The target was the DNA mimic protein DMP19 C-terminal domain-containing protein from Actinoplanes.

Target sequence: MNVIDAVWKRACGHQGGGVGDRHLSALLLVHGAMLNGGAGTAVVGFDPAELRAAVEACEYFGLNGLASLFREIPAAAASADDEERLNAAFQDMDPDGLMVPAAFEDRYAATPEDFDPVAKRRFGRGER

Starting binder sequence: SPAIEALIEEWEQNIAEFFEENPGWSQRQKDAAVSSLTLRLGFRIGDQIDKETGDTLHRERRRR

In silico complex, binder last:
């Protein structure tokens, strides 16, 4: 597993203490819910602080369109039309799902010090 | 291809290990995490296809 994969995987588990790790974790929490069940799943799954953290994380990664979409997620709680509109906008924004991984790689390359170090090869293979 | 198959197996193992390490998660947390891990796998598969074909199609799509 390369370094970038390791950083992504630990962010899915909400691990890593660097500012980049924390933003990635916050982003993936809400983004993963959007991928899995859309705005209706996201609005009931997270409190307002978690949604605000995801918006800030989008801005950290330069994903301003996604940040604007995430700001609107609470509207899905009160309106099926808004839920449907947000799901369509999410799909139109990134139909292949590559926007977030690409932005992460770009940010990691630009400011790797924002992320905790990754230990090289913590494998049991060939040890002792 | 063998390299893509190996990558898929690696990430299936990564997902399985992830849930063994985080057994107290709700189903919603698990589903979101699976979606994010699967997304990274798809990104890596695109890179491997470009490498095997000598093409940059998936890399260019990621930047557009």

All structures and effects described here were computed by a prediction model, not measured, and real binding may differ.

## Step 1: Positions 14 and 39

The starting binder, the first template, received two substitutions: asparagine 14 to aspartate and leucine 39 to isoleucine. Asn14, in helix 1, touched target Lys9, while Leu39, in helix 2, lay against target Trp8, Leu35, Gly97 and Pro101.

Predicted affinity was essentially unchanged, and neither substitution was kept. Asp14 formed a salt bridge with Lys9, but Ile39 reached only Leu35 and Pro101. A gain at one site may have offset a loss at the other.

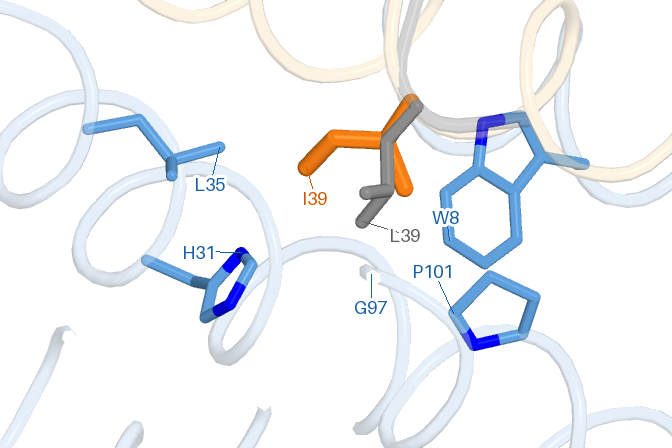
Leucine 39 (gray) to isoleucine (orange), with target Trp8, Leu35, Gly97 and Pro101 in blue. In every panel, a dashed line is a polar contact in that particular model; some don't hold up in repeat predictions, and the text doesn't count them.

## Step 2: Positions 39 and 62

This step changed leucine 39 to glutamate and arginine 62 to glutamate. Leu39 occupied the patch around target Trp8, and Arg62, in helix 3, touched target Leu98.

The pair left predicted affinity about the same, so the template stood. Glu39 still met Trp8, Leu35 and Pro101 and hydrogen-bonded to target His31. Glu62 retained Leu98 and hydrogen-bonded to the backbone of target Met99. Both carboxylates lay near target Asp94, where repulsion may have cancelled these gains.

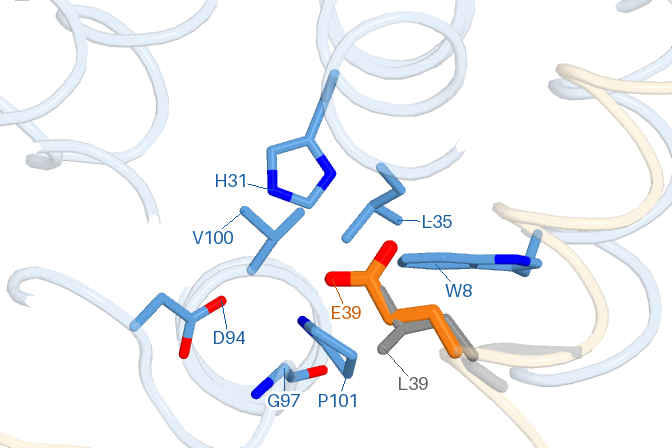
Leucine 39 to glutamate, with target Trp8, His31, Leu35, Asp94 and Pro101.

## Step 3: Position 37

The substitution of leucine 37 to tyrosine altered a helix 2 residue that rested against target Lys9 and Cys12.

It was predicted to weaken binding and was dropped. The variant could not be placed reliably on the target, so its contacts offered no explanation. Possibly the rigid ring needed more room than the site allowed.

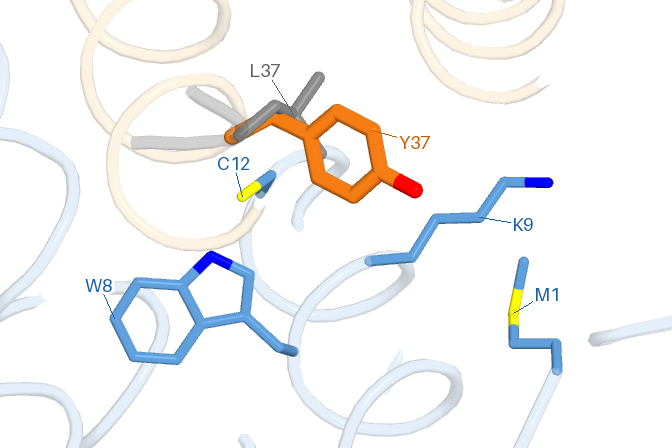
Leucine 37 to tyrosine, with target Trp8, Lys9 and Cys12.

## Step 4: Position 62

Next came arginine 62 to histidine, at the point where helix 3 met target Leu98.

No appreciable change in affinity was predicted, and arginine stayed. His62 touched the same leucine, suggesting that this contact did not require a long, positively charged side chain.

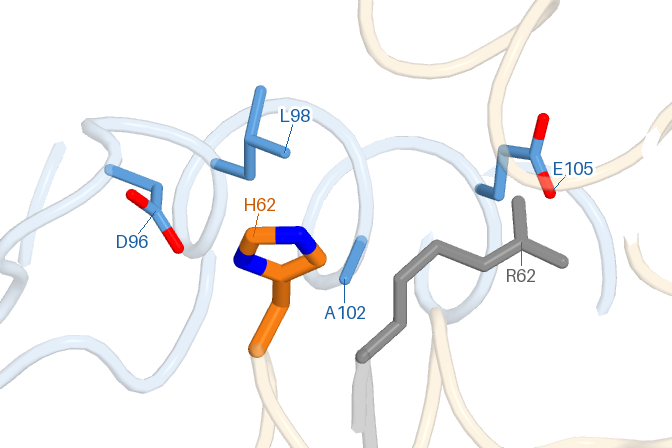
Arginine 62 to histidine, with target Asp96, Leu98, Ala102 and Glu105.

## Step 5: Position 35

Changing serine 35 to isoleucine enlarged a helix 2 side chain that touched target Gly32 and Leu35.

Predicted affinity stayed level, and the template was retained. Ile35 contacted target Leu35 and Asn36 but no longer Gly32. The added hydrophobic bulk apparently shifted the contact without improving the fit.

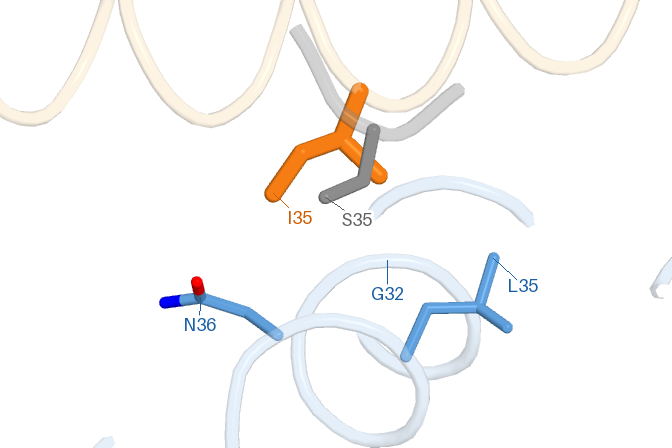
Serine 35 to isoleucine, with target Gly32, Leu35 and Asn36.

## Step 6: Position 36

The adjacent substitution was serine 36 to threonine. Ser36 touched target Leu28 and hydrogen-bonded through its backbone to target Trp8.

The variant roughly matched the template in predicted affinity and was not adopted. Thr36 preserved both interactions, although binder Asn14 lost its contact with target Lys9. A bond made by the backbone would probably gain little from an extra side-chain methyl group.

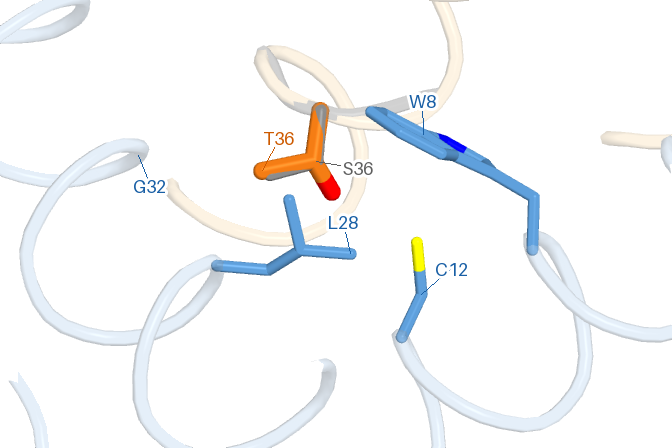
Serine 36 to threonine, with target Trp8, Cys12, Leu28 and Gly32.

## Step 7: Positions 40 and 61

This step combined arginine 40 to lysine with arginine 61 to tyrosine. Arg40, in helix 2, lay against target Trp8 and formed salt bridges with Asp5 and Glu105. Arg61, in helix 3, paired with target Asp96.

Predicted binding was much as before, and neither substitution went forward. Lys40 preserved the arginine's interactions, as its shared charge would suggest, and also reached target Phe104. Tyr61 exchanged a salt bridge for packing against Asp96 and Leu98, perhaps an even trade.

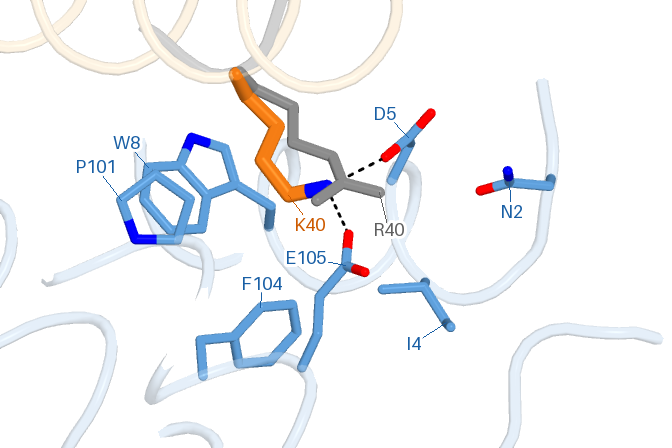
Arginine 40 to lysine, with target Asp5, Trp8, Phe104 and Glu105.

## Step 8: Positions 32 and 37

Helix 2 received two substitutions, alanine 32 to isoleucine and leucine 37 to methionine. Ala32 touched only target Gly32, while Leu37 met target Lys9 and Cys12.

Predicted affinity was much higher, and this variant became the template. Ile32 spread across target Leu29, Gly32 and Ala33, and Met37 lay against Cys12. Binder Asn14 and Arg28 also gained hydrogen bonds, to target Lys9 and the backbone of Thr41 respectively.

Glycine and alanine leave room on a helix surface, which isoleucine plausibly filled. Flexible methionine may also have fitted where tyrosine had not, but the contributions of the two substitutions could not be separated.

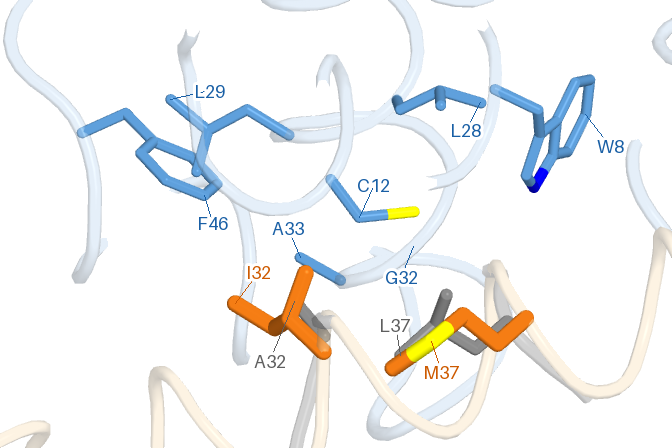
Alanine 32 to isoleucine and leucine 37 to methionine, with target Cys12, Leu29, Gly32 and Ala33.

## Step 9: Position 43

The substitution of phenylalanine 43 to glutamate replaced a helix 2 ring that contacted target Leu98, Pro101, Ala102 and Glu105.

Predicted affinity was lower, so phenylalanine remained. Glu43 retained packing only with Pro101 and brought its negative charge close to Glu105. Lost nonpolar contact and charge repulsion probably both contributed.

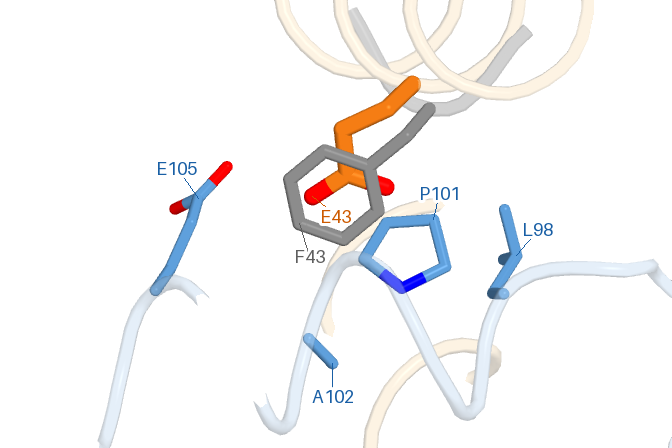
Phenylalanine 43 to glutamate, with target Leu98, Pro101, Ala102 and Glu105.

## Step 10: Position 11

In helix 1, tryptophan 11 to arginine changed a residue that leaned on target Asp5.

This was predicted to weaken binding greatly and was discarded. Despite its complementary charge, Arg11 made no lasting contact with the target, and the backbone hydrogen bond from binder Asn14 to target Lys9 disappeared. The tryptophan ring may have helped to hold helix 1 in position.

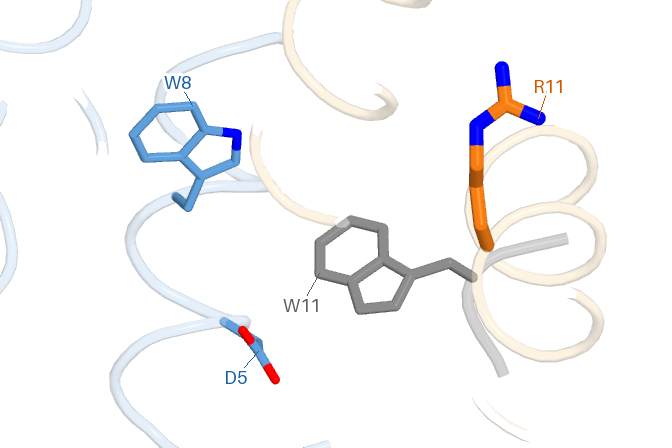
Tryptophan 11 to arginine, with target Asp5 and Trp8.

## Step 11: Position 25

The next substitution, tryptophan 25 to glutamine, lay in the loop between helices 1 and 2, where Trp25 covered target Gly13 and His14.

The variant had lower predicted affinity and was set aside. Gln25 only grazed target Cys12, Gly13 and His14. New polar contacts from binder Glu21 and Asn22 apparently could not replace a broad ring lying over the backbone exposed at a glycine.

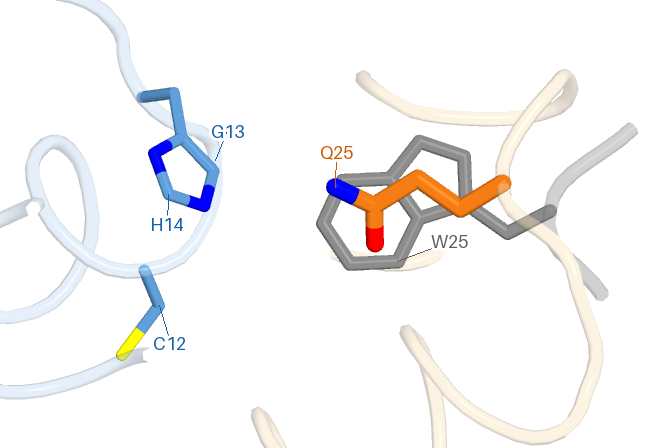
Tryptophan 25 to glutamine, with target Cys12, Gly13 and His14.

## Step 12: Position 11

Changing tryptophan 11 to threonine put a small polar residue in place of the ring beside target Asp5.

Binding was predicted to weaken, and the template kept its tryptophan. Like arginine, Thr11 found no stable partner on the target, and binder Asn14 again lost its backbone hydrogen bond. Two such different replacements suggested that the missing aromatic bulk mattered, perhaps to the binder's own packing.

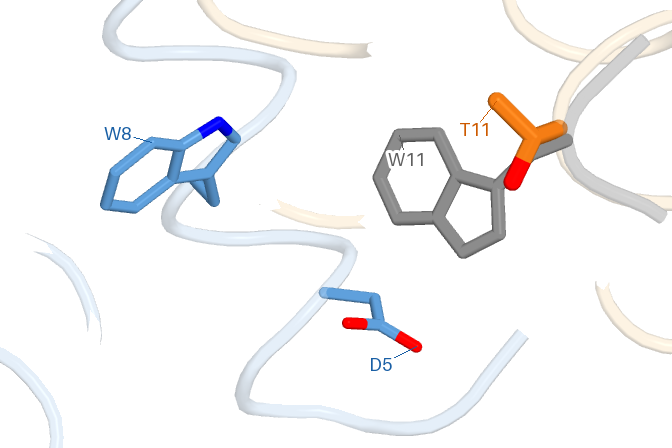
Tryptophan 11 to threonine, with target Asp5 and Trp8.

## Step 13: Positions 14 and 32

This step paired asparagine 14 to tryptophan with isoleucine 32 to histidine. In the template, Asn14 touched target Met1 and Lys9, and Ile32 covered target Leu29, Gly32 and Ala33.

Predicted affinity was far lower, and both substitutions were rejected. Trp14 added contacts with target Asp5 and Ala6, whereas His32 lost Leu29 and reached Asn36 instead. A polar ring may have suited that nonpolar patch poorly, although the bulky Trp14 could also have been responsible.

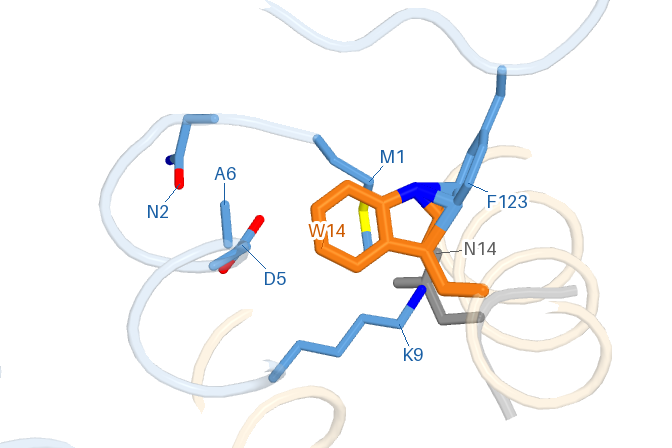
Asparagine 14 to tryptophan, with target Met1, Asp5, Ala6 and Lys9.

## Step 14: Position 40

The substitution of arginine 40 to proline replaced the residue that bridged target Asp5 and Glu105 and touched Trp8.

A large drop in affinity was predicted, leaving the template as it was. Pro40 still met Trp8 but formed neither salt bridge. Proline also lacks the amide hydrogen needed for helical hydrogen bonding, so it probably disturbed helix 2, which carried much of the interface.

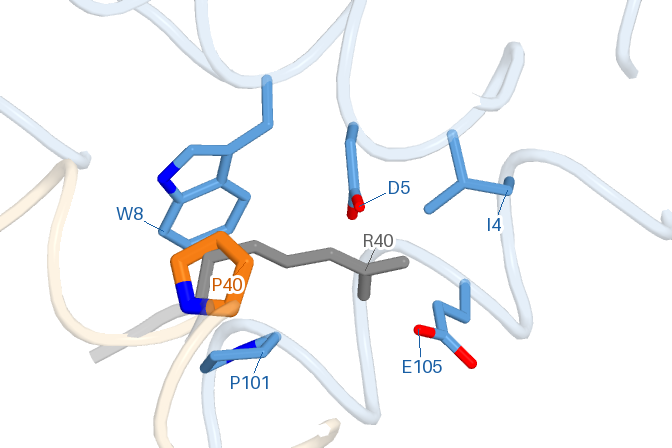
Arginine 40 to proline, with target Asp5, Trp8 and Glu105.

## Step 15: Position 40

At the same site came arginine 40 to tryptophan, again replacing the charged partner of target Asp5 and Glu105.

The substitution was predicted to strengthen binding and entered the template. Trp40 nestled against target Ile4, Trp8, Pro101 and Phe104 and hydrogen-bonded to Asp5, while binder Arg59 took up a salt bridge with Glu105. The site seemed to be a hydrophobic pocket with an acidic rim. An indole could fill it while still donating a hydrogen bond, making a positive charge here dispensable.

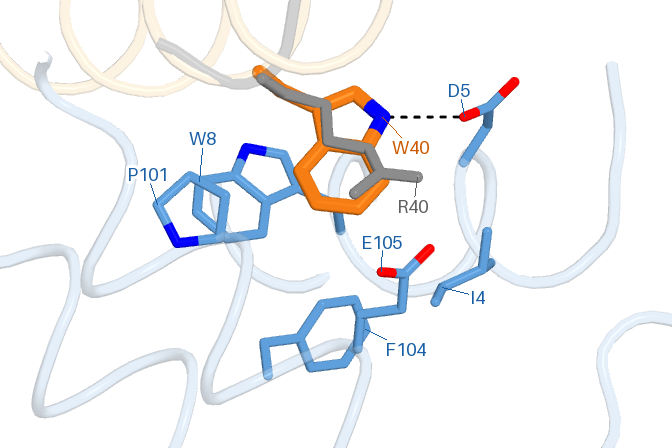
Arginine 40 to tryptophan, with target Ile4, Asp5, Trp8, Pro101 and Phe104.

## Step 16: Position 18

In helix 1, phenylalanine 18 to leucine replaced a ring that touched target Cys12 and Gly13.

Predicted affinity was higher, and the substitution was carried forward. Leu18 contacted target Lys9 and Cys12, while target Asp5 lost its packing with binder Trp11 and gained packing with Trp40. The smaller side chain may have let the helices settle more favorably, though the contacts alone did not explain the gain.

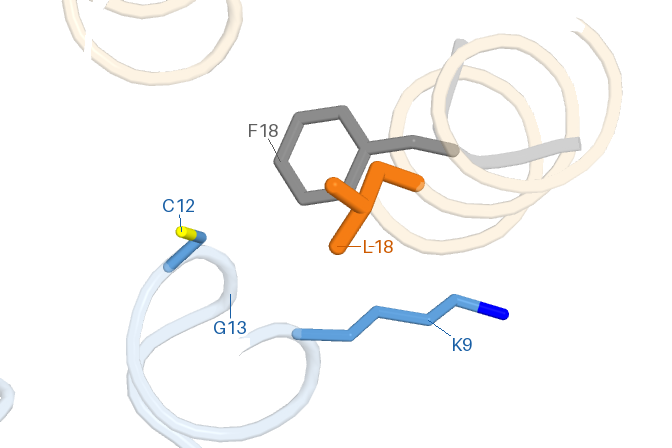
Phenylalanine 18 to leucine, with target Lys9, Cys12 and Gly13.

## Step 17: Position 58

The substitution of histidine 58 to phenylalanine altered a helix 3 residue that only brushed target Leu98.

Predicted affinity hardly moved, and histidine was retained. Phe58 made equally marginal contact, so the position probably lay too far from the target for the change to matter.

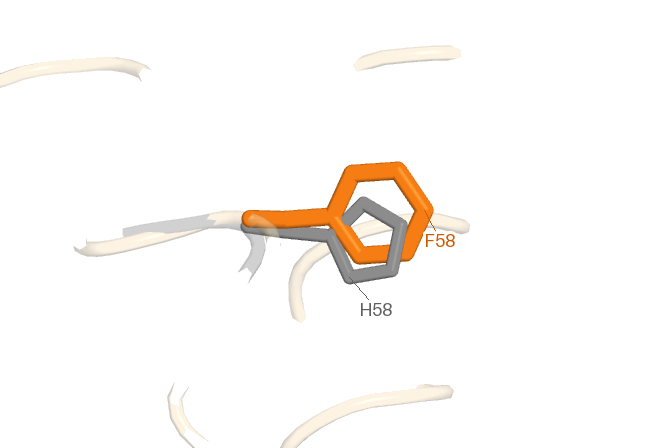
Histidine 58 to phenylalanine, with no target residue near enough to be drawn.

## The resulting design

The best design was the template from step 16, with far higher predicted affinity than the start and a confidently modelled interface. It carried phenylalanine 18 to leucine, alanine 32 to isoleucine, leucine 37 to methionine and arginine 40 to tryptophan.

Final binder sequence: SPAIEALIEEWEQNIAELFEENPGWSQRQKDIAVSSMTLWLGFRIGDQIDKETGDTLHRERRRR

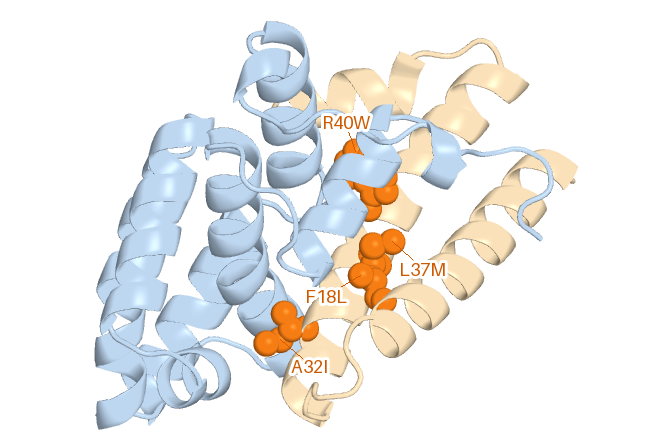
The whole final complex, with the target pale blue, the binder pale orange and the side chains that differ from the start as orange spheres.

The predictions favored a largely hydrophobic face on binder helix 2: Trp40 in the pocket beside target Trp8, Phe43 over target Pro101 and Ala102, and, as a pair, Ile32 over target Gly32 and Met37 against target Cys12. Outside that helix, they favored leucine at binder position 18 and tryptophan at positions 11 and 25. Binder positions 35, 36, 39, 58, 61 and 62 tolerated the replacements tried, some only in pairs, without benefit.

The choices to avoid, by the same predictions, were proline within helix 2, tyrosine at position 37, an acid at position 43, polar replacements for Trp11 or Trp25, and His32 combined with Trp14. Overall, nonpolar side chains sized to their sites did more for predicted affinity than added charges.